# Mutational analysis of a minibinder against Actinomyces transaldolase

Target, Actinomyces transaldolase: MKRTIFLDSASLRDIAYAEEVGCVGGITMNPSLLAREHVVDVIDHLRNIVHMFSGTIMYQPIALENGYLEDAQRALELDSERICIKVPPLARYMPIARRLKTDGYAVALTAVTTGEQIAIAGAINANYIIPYVDRAANDHRGSDNIVNEIMTYGTGDIPVIAASVKTMQQLSECYFQGAYAVSTSMKVIEELLSEDMAIEAMQSFDLEYNHD

Starting minibinder: MSEKHKKIVERIEKAPNPAEVLKAWIEYLAEQAAENGGELSEDQAEYLAELVEILEEYEERNS

Computed backbone of the complex, before any changes:
């Protein structure tokens, strides 16, 4: 499985960039990102995304108290092959995750803060596991080595999409430890595609070829 | 227009309410043109014109 990067955004402008440039393997979003975009009708917003983006779409239902399964099912009706449902590692959501898997849908275990939670991802037959790297490292209850622990405890069977990645150092360490992908901001993705050393090399090639 | 851009247009045209998607894409292309000193390649100019035309037709039908 080739490594990739995910865009963490609910912005249609950001998603147009991602599709046009072809630089990401998927997108993730959450209720906070949807709120920042002032999204009122989430299913309609997802419908827009399905028609503009060709990669994996990772959705966390906004109906956190009641209707999580129904929200997930409405989202999956838009495109069950590209949409993956994110569920947190909490007891009340595990029957929902298992139901979605039994129905043939993709599920990711998200908001993971300890390495041993890979066992929960295994028990529900999750397609992905999404650790919150920075958040786990900055809370005494979380692991400060979470991607490495997940990869070691789980023997690499479930792809890791590292989220809550705040720095380039964290991003680099996630890939070194075996993450399948990092989900990160538009700013970080743009920074990766505008490296000064690459720009300088291209300018040098142009000057040398054109004999000035 | 490139095959890539043709495929994107086809997907957008299948949307039941394409206006927000079209506006987002037009905004992206306009920002790219501004970063390049207002220059667009022939393919980019044709692509942008197609997106604008589709948006105008949609808004006219739904006015």
């Amino acid at each position: 499985m080739k490594r990739t990067i995910f865009l963490d955004s609910a912005s249609l402008r950001d998603i147009a960039y991602a599709e046009e440039v072809g630089c990401v393997g998927g997108i993730t979003m959450n209720p906070s990102l949807l709120a920042r975009e002032h999204v009122v009708d989430v299913i309609d917003h997802l419908r827009n995304i399905v028609h503009m983006f060709s990669g994996t779409i990772m959705y966390q239902p906004i109906a956190l108290e009641n209707g999580y399964l129904e929200d997930a099912q409405r989202a999956l009706e838009l495109d069950s092959e590209r949409i993956c449902i994110k569920v947190p590692p909490l007891a009340r959501y595990m029957p929902i995750a298992r139901r979605l898997k039994t129905d043939g849908y993709a599920v990711a275990l998200t908001a993971v803060t300890t390495g041993e939670q890979i066992a929960i991802a295994g028990a529900i037959n999750a397609n992905y596991i999404i650790p919150y790297v920075d958040r786990a490292a900055n809370d005494h209850r979380g692991s400060d080595n979470i991607v490495n622990e997940i990869m070691t405890y789980g023997t690499g069977d479930i792809p890791v999409i590292a989220a809550s990645v705040k720095t380039m150092q964290q991003l680099s360490e996630c890939y070194f430890q075996g993450a399948y992908a990092v989900s990160t901001s538009m700013k970080v993705i743009e920074e990766l595609l505008s490296e000064d050393m690459a720009i300088e090399a291209m300018q040098s090639f142009d000057l040398e070829y054109n004999h000035d | 227009m490139s095959e890539k851009h043709k495929k994107i247009v086809e997907r957008i045209e299948k949307a039941p309410n394409p206006a927000e998607v079209l506006k987002a894409w037009i905004e992206y292309l306009a920002e790219q043109a501004a970063e390049n000193g207002g220059e667009l390649s022939e393919d980019q100019a044709e692509y942008l014109a197609e997106l604008v035309e589709i948006l105008e037709e949609y808004e006219e039908r739904n006015s």

All structures and outcomes described here were predicted by computation, and none was measured experimentally.

## K4Q, E20A, Y28F and Y47E

For K4Q, E20A, Y28F and Y47E together, the model expected binding to fall sharply from the baseline, initially the starting design. Binder K4 (helix 1), Y28 (helix 2) and Y47 (helix 3) had all contacted target E20, whereas the binder's own E20 (helix 2) had only grazed the target. The mutant had no reliable pose. Replacing a hydrogen-bonding tyrosine with an acid near target E20 may have contributed.

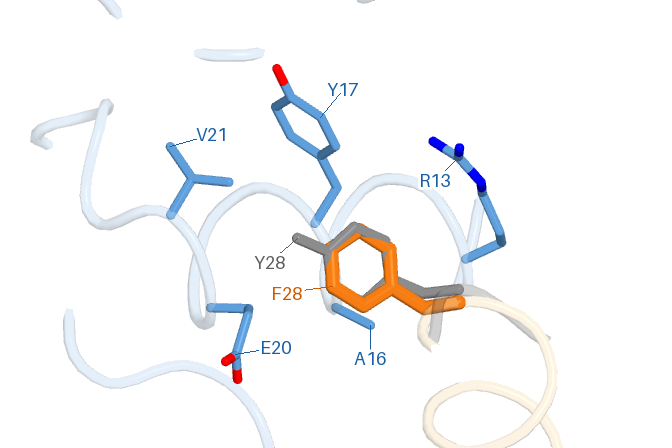
Y28F overlaid on the baseline pose near target A16, Y17 and E20, with the old side chain gray, the new one orange and target residues blue. Dashes in these pictures mark polar contacts in a single prediction; the text goes by what most predictions agree on, which may be fewer bonds.

## Q44R

The predicted interface of Q44R was worse than the baseline's. Binder Q44, in helix 3, had made no consistent target contact, and the arginine mutant could not be placed with confidence. The contacts did not explain the loss.

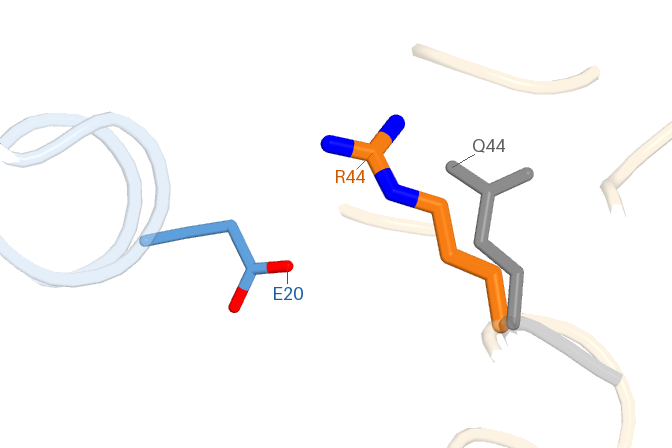
Q44R beside target E20.

## Y28M

The Y28M mutant looked like a large improvement in the predictions and became the baseline. In binder helix 2, tyrosine had rested against target Y17 and E20; methionine kept both contacts and added R13 and A16. Its flexible, nonpolar chain probably fitted this surface better than a rigid ring. Binder Q44 also replaced Y47 as a hydrogen-bond partner of target E20.

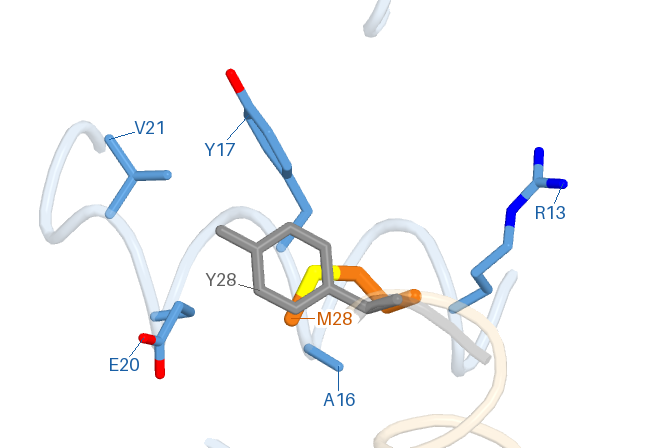
Y28M with target R13, A16, Y17 and E20.

## E20K and E27H

Carrying E20K and E27H, the modelled complex appeared far less stable than the baseline. In binder helix 2, E27 had formed a salt bridge with target R13, while E20 lay at the edge of target L12 and N48. No dependable pose emerged. Removing two acids near an arginine was a plausible cause.

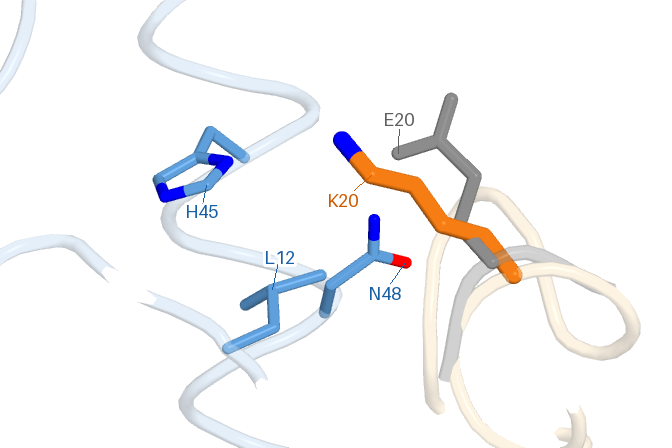
E20K overlaid on the baseline pose near target L12, H45 and N48.

## K14V, A15I, Q44K and Y47E

Together, K14V, A15I, Q44K and Y47E greatly decreased predicted affinity. Binder V14, ending helix 1, and I15, in the following loop, both lay against target H51, and K44 turned a hydrogen bond with target E20 into a salt bridge. However, binder E47 brought a negative charge close to that same glutamate, and binder K4 and H5 lost their hold on it. These costs may have outweighed the new contacts.

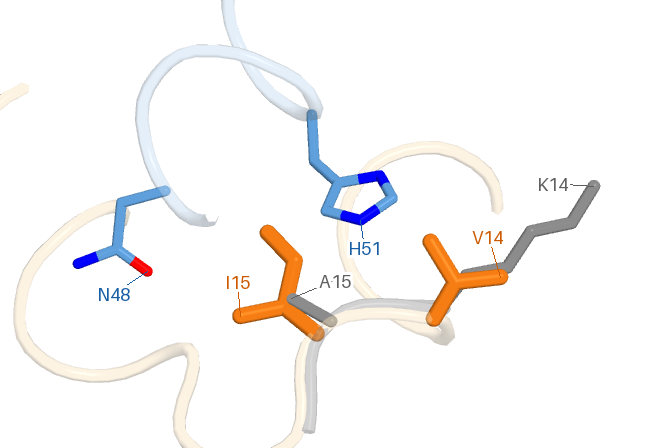
A15I and K14V beside target N48 and H51.

## Q32M

For Q32M, the model expected binding to hold about level, and the baseline was retained. In binder helix 2, glutamine had only brushed target E20, whereas methionine settled against target Y17. Binder R11 lost a backbone hydrogen bond to target H51, possibly offsetting the added packing.

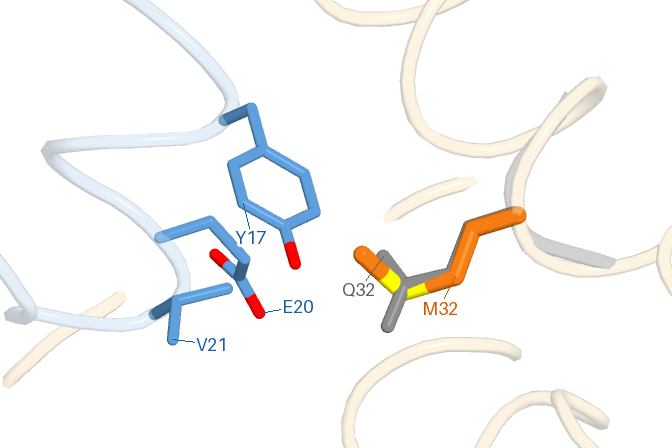
Q32M with target Y17, E20 and V21.

## V21E and Q32L

With V21E and Q32L, the predicted interface was much worse than the baseline's, and the binder's position was uncertain. Binder V21, in helix 2, had nestled against target N48 and M52, while Q32 was peripheral. A charge against the nonpolar methionine seemed the likelier problem, although neither mutation was tested alone.

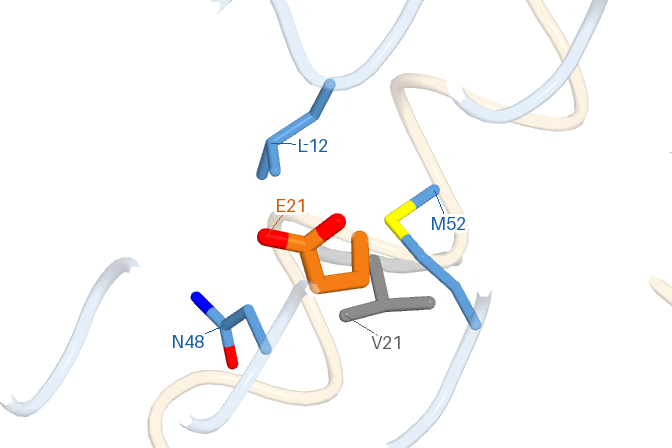
V21E overlaid on the baseline pose near target L12, N48 and M52.

## R11H and V21N

The R11H, V21N mutant looked like a large step backward, with no reliable predicted pose. Binder R11, in helix 1, had formed a salt bridge with target E19 and hydrogen bonds with H51 and M52. Shorter, mostly neutral histidine probably could not reproduce these, and asparagine again made binder position 21 polar.

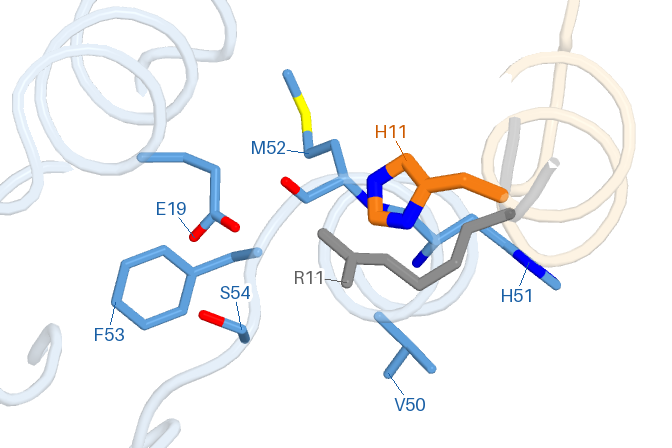
R11H overlaid on the baseline pose near target E19, H51 and M52.

## E20K and E27R

With E20K and E27R, the modelled complex appeared much less stable than the baseline. Arginine replaced the binder glutamate that had paired with target R13, and lysine added another positive charge to helix 2. Repulsion was plausible, but no trustworthy pose was available to show it.

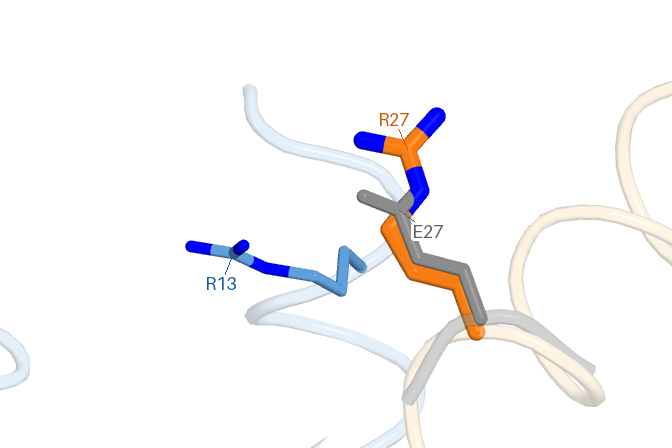
E27R overlaid on the baseline pose near target R13.

## K14L, A24F, E31R and Y47F

The combination of K14L, A24F, E31R and Y47F strongly decreased predicted affinity and left the pose unresolved. In binder helix 2, A24 had sat against target L12, and E31 had formed a salt bridge with target R13; K14 and Y47 had made only marginal contacts. Crowding by F24 or repulsion from R31 could have been responsible.

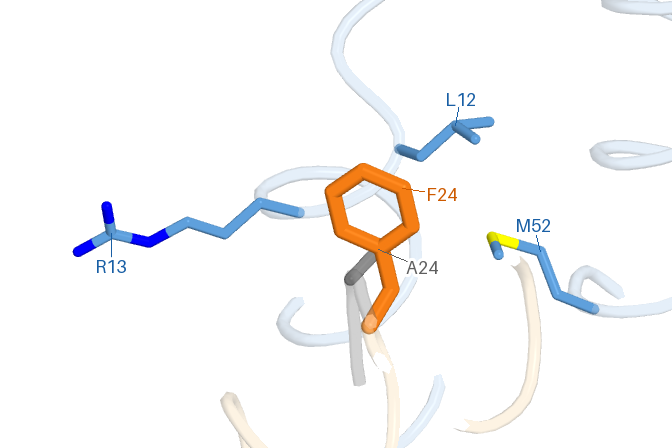
A24F with target L12, R13 and M52.

## A15M and E31D

For A15M and E31D, the model expected binding to rise, and both were carried forward. In the binder loop, alanine had touched only target H51, whereas the longer methionine also reached N48. Binder D31 kept the salt bridge with target R13 and now lay against it as well. Binder K4 gained a hydrogen bond to the backbone of target E19, while P16 lost contact with target R47. Either mutation could have supplied the gain.

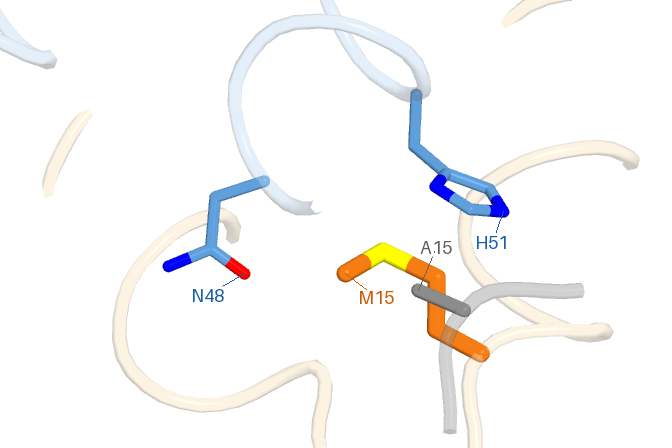
A15M beside target N48 and H51.

## Q44R on the updated baseline

The predicted interface of Q44R was again worse than the baseline's. Binder Q44 had hydrogen-bonded to target E20, and arginine instead lay against it and formed a salt bridge. These apparently favorable contacts did not account for the decline.

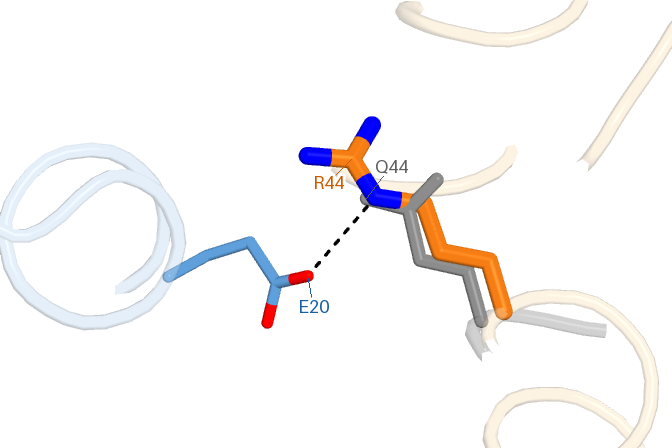
Q44R with target E20.

## E3K, K7R, P18L and V52K

The E3K, K7R, P18L, V52K mutant looked like a major setback, with no dependable predicted pose. None of these binder positions, spread over all three helices, had contacted the target consistently. Any effect was presumably indirect, through the fold or the added positive charge.

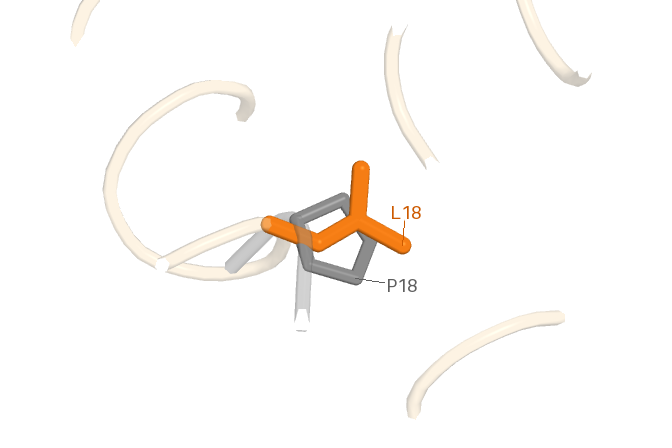
P18L overlaid on the baseline pose, with no target residue close enough to be drawn.

## E20I and A24K

Carrying E20I and A24K, the modelled complex appeared far less stable than the baseline, and its arrangement was uncertain. Binder E20 had by then acquired a hydrogen bond to target N48, which an isoleucine side chain could not make. Lysine, like phenylalanine earlier, may have been too large for binder position 24 against target L12.

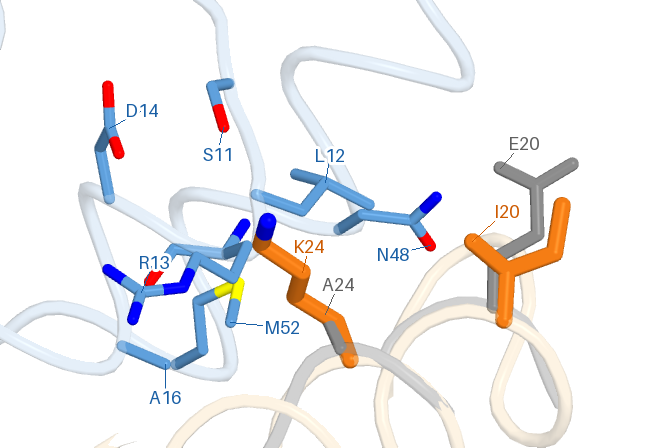
A24K and E20I overlaid on the baseline pose near target L12, R13 and N48.

## V21S and M28I

Together, V21S and M28I greatly decreased predicted affinity, and no reliable pose was found. Serine offered less nonpolar surface to target M52 than valine had. Branched isoleucine probably could not match the reach of binder M28 across target R13, A16, Y17 and E20.

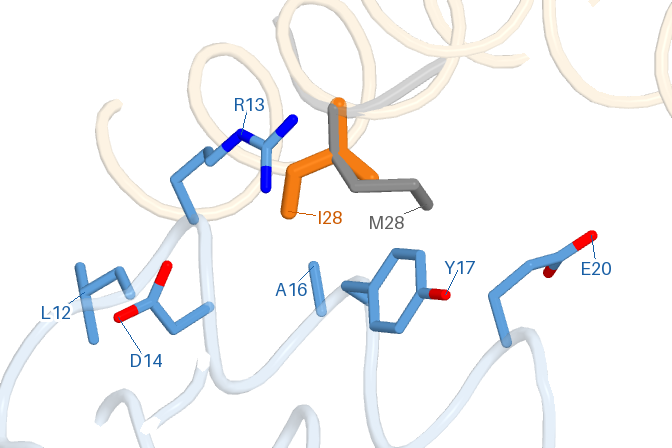
M28I overlaid on the baseline pose near target R13, A16, Y17 and E20.

## M15Y and E20K

For M15Y and E20K, the model expected binding to fall steeply and could not settle on a pose. Binder M15 had lain against target N48 and H51, and E20 had hydrogen-bonded to N48. The tyrosine ring may have fitted poorly, but E20K had also appeared in two earlier unfavorable mutants, so the cause remained ambiguous.

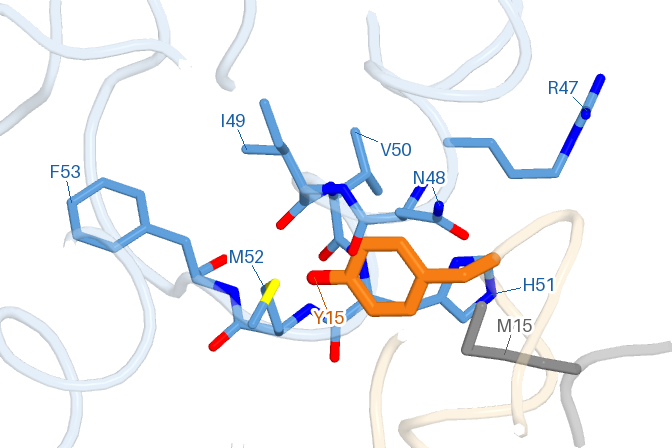
M15Y overlaid on the baseline pose near target N48, H51 and M52.

## V9I, W25F, E27Q and Q32M

With V9I, W25F, E27Q and Q32M, the predicted interface was better than the baseline's, and all four were kept. In binder helix 2, the smaller F25 retained tryptophan's contacts with target A16, E19 and M52 but released E20. Binder M32 lay against target Y17 and E20, Q27 largely withdrew from target R13, and I9, in helix 1, made no consistent target contact. Binder I8 gained packing against target E19, while K4 lost some contacts. Better nonpolar fit was a possible explanation, although Q32M alone had been neutral earlier.

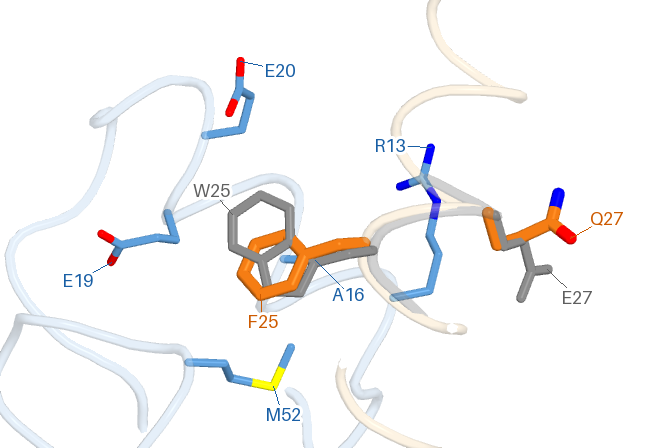
W25F and E27Q with target R13, A16, E19, E20 and M52.

## Final design and target preferences

The last mutant was the best overall, with a confident interface and much better predicted binding than the starting design. It carried V9I, A15M, W25F, E27Q, Y28M, E31D and Q32M.

Final minibinder: MSEKHKKIIERIEKMPNPAEVLKAFIQMLADMAAENGGELSEDQAEYLAELVEILEEYEERNS

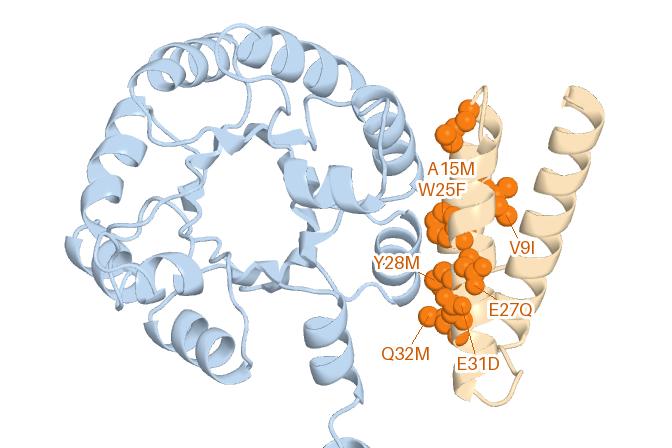
The final complex, with the target pale blue, the binder pale orange and side chains differing from the start as orange spheres.

The predictions favored a nonpolar face on binder helix 2: valine at 21 against target N48 and M52, small alanine at 24 against L12, an aromatic ring at 25 against A16, E19 and M52, and flexible methionine at 28 against A16, Y17 and E20. Y28M was the only mutation shown to help on its own. Methionines at binder positions 15 and 32 extended the packing to target H51 and Y17, respectively.

Around this face, the favored designs paired an acid at binder position 31 with target R13 and offered target E20 hydrogen bonds from binder K4, H5 and Q44. Binder R11 ended with a hydrogen bond to target S54, although it lay near the like-charged target R82, as binder E35 did near target E190.

The predictions disfavored arginine at binder position 44. With less certainty, because the mutations came in groups, they also disfavored polar residues at binder position 21, bulk at 24, replacement of binder E20, positive charge facing target R13 and an acid at 47 facing target E20.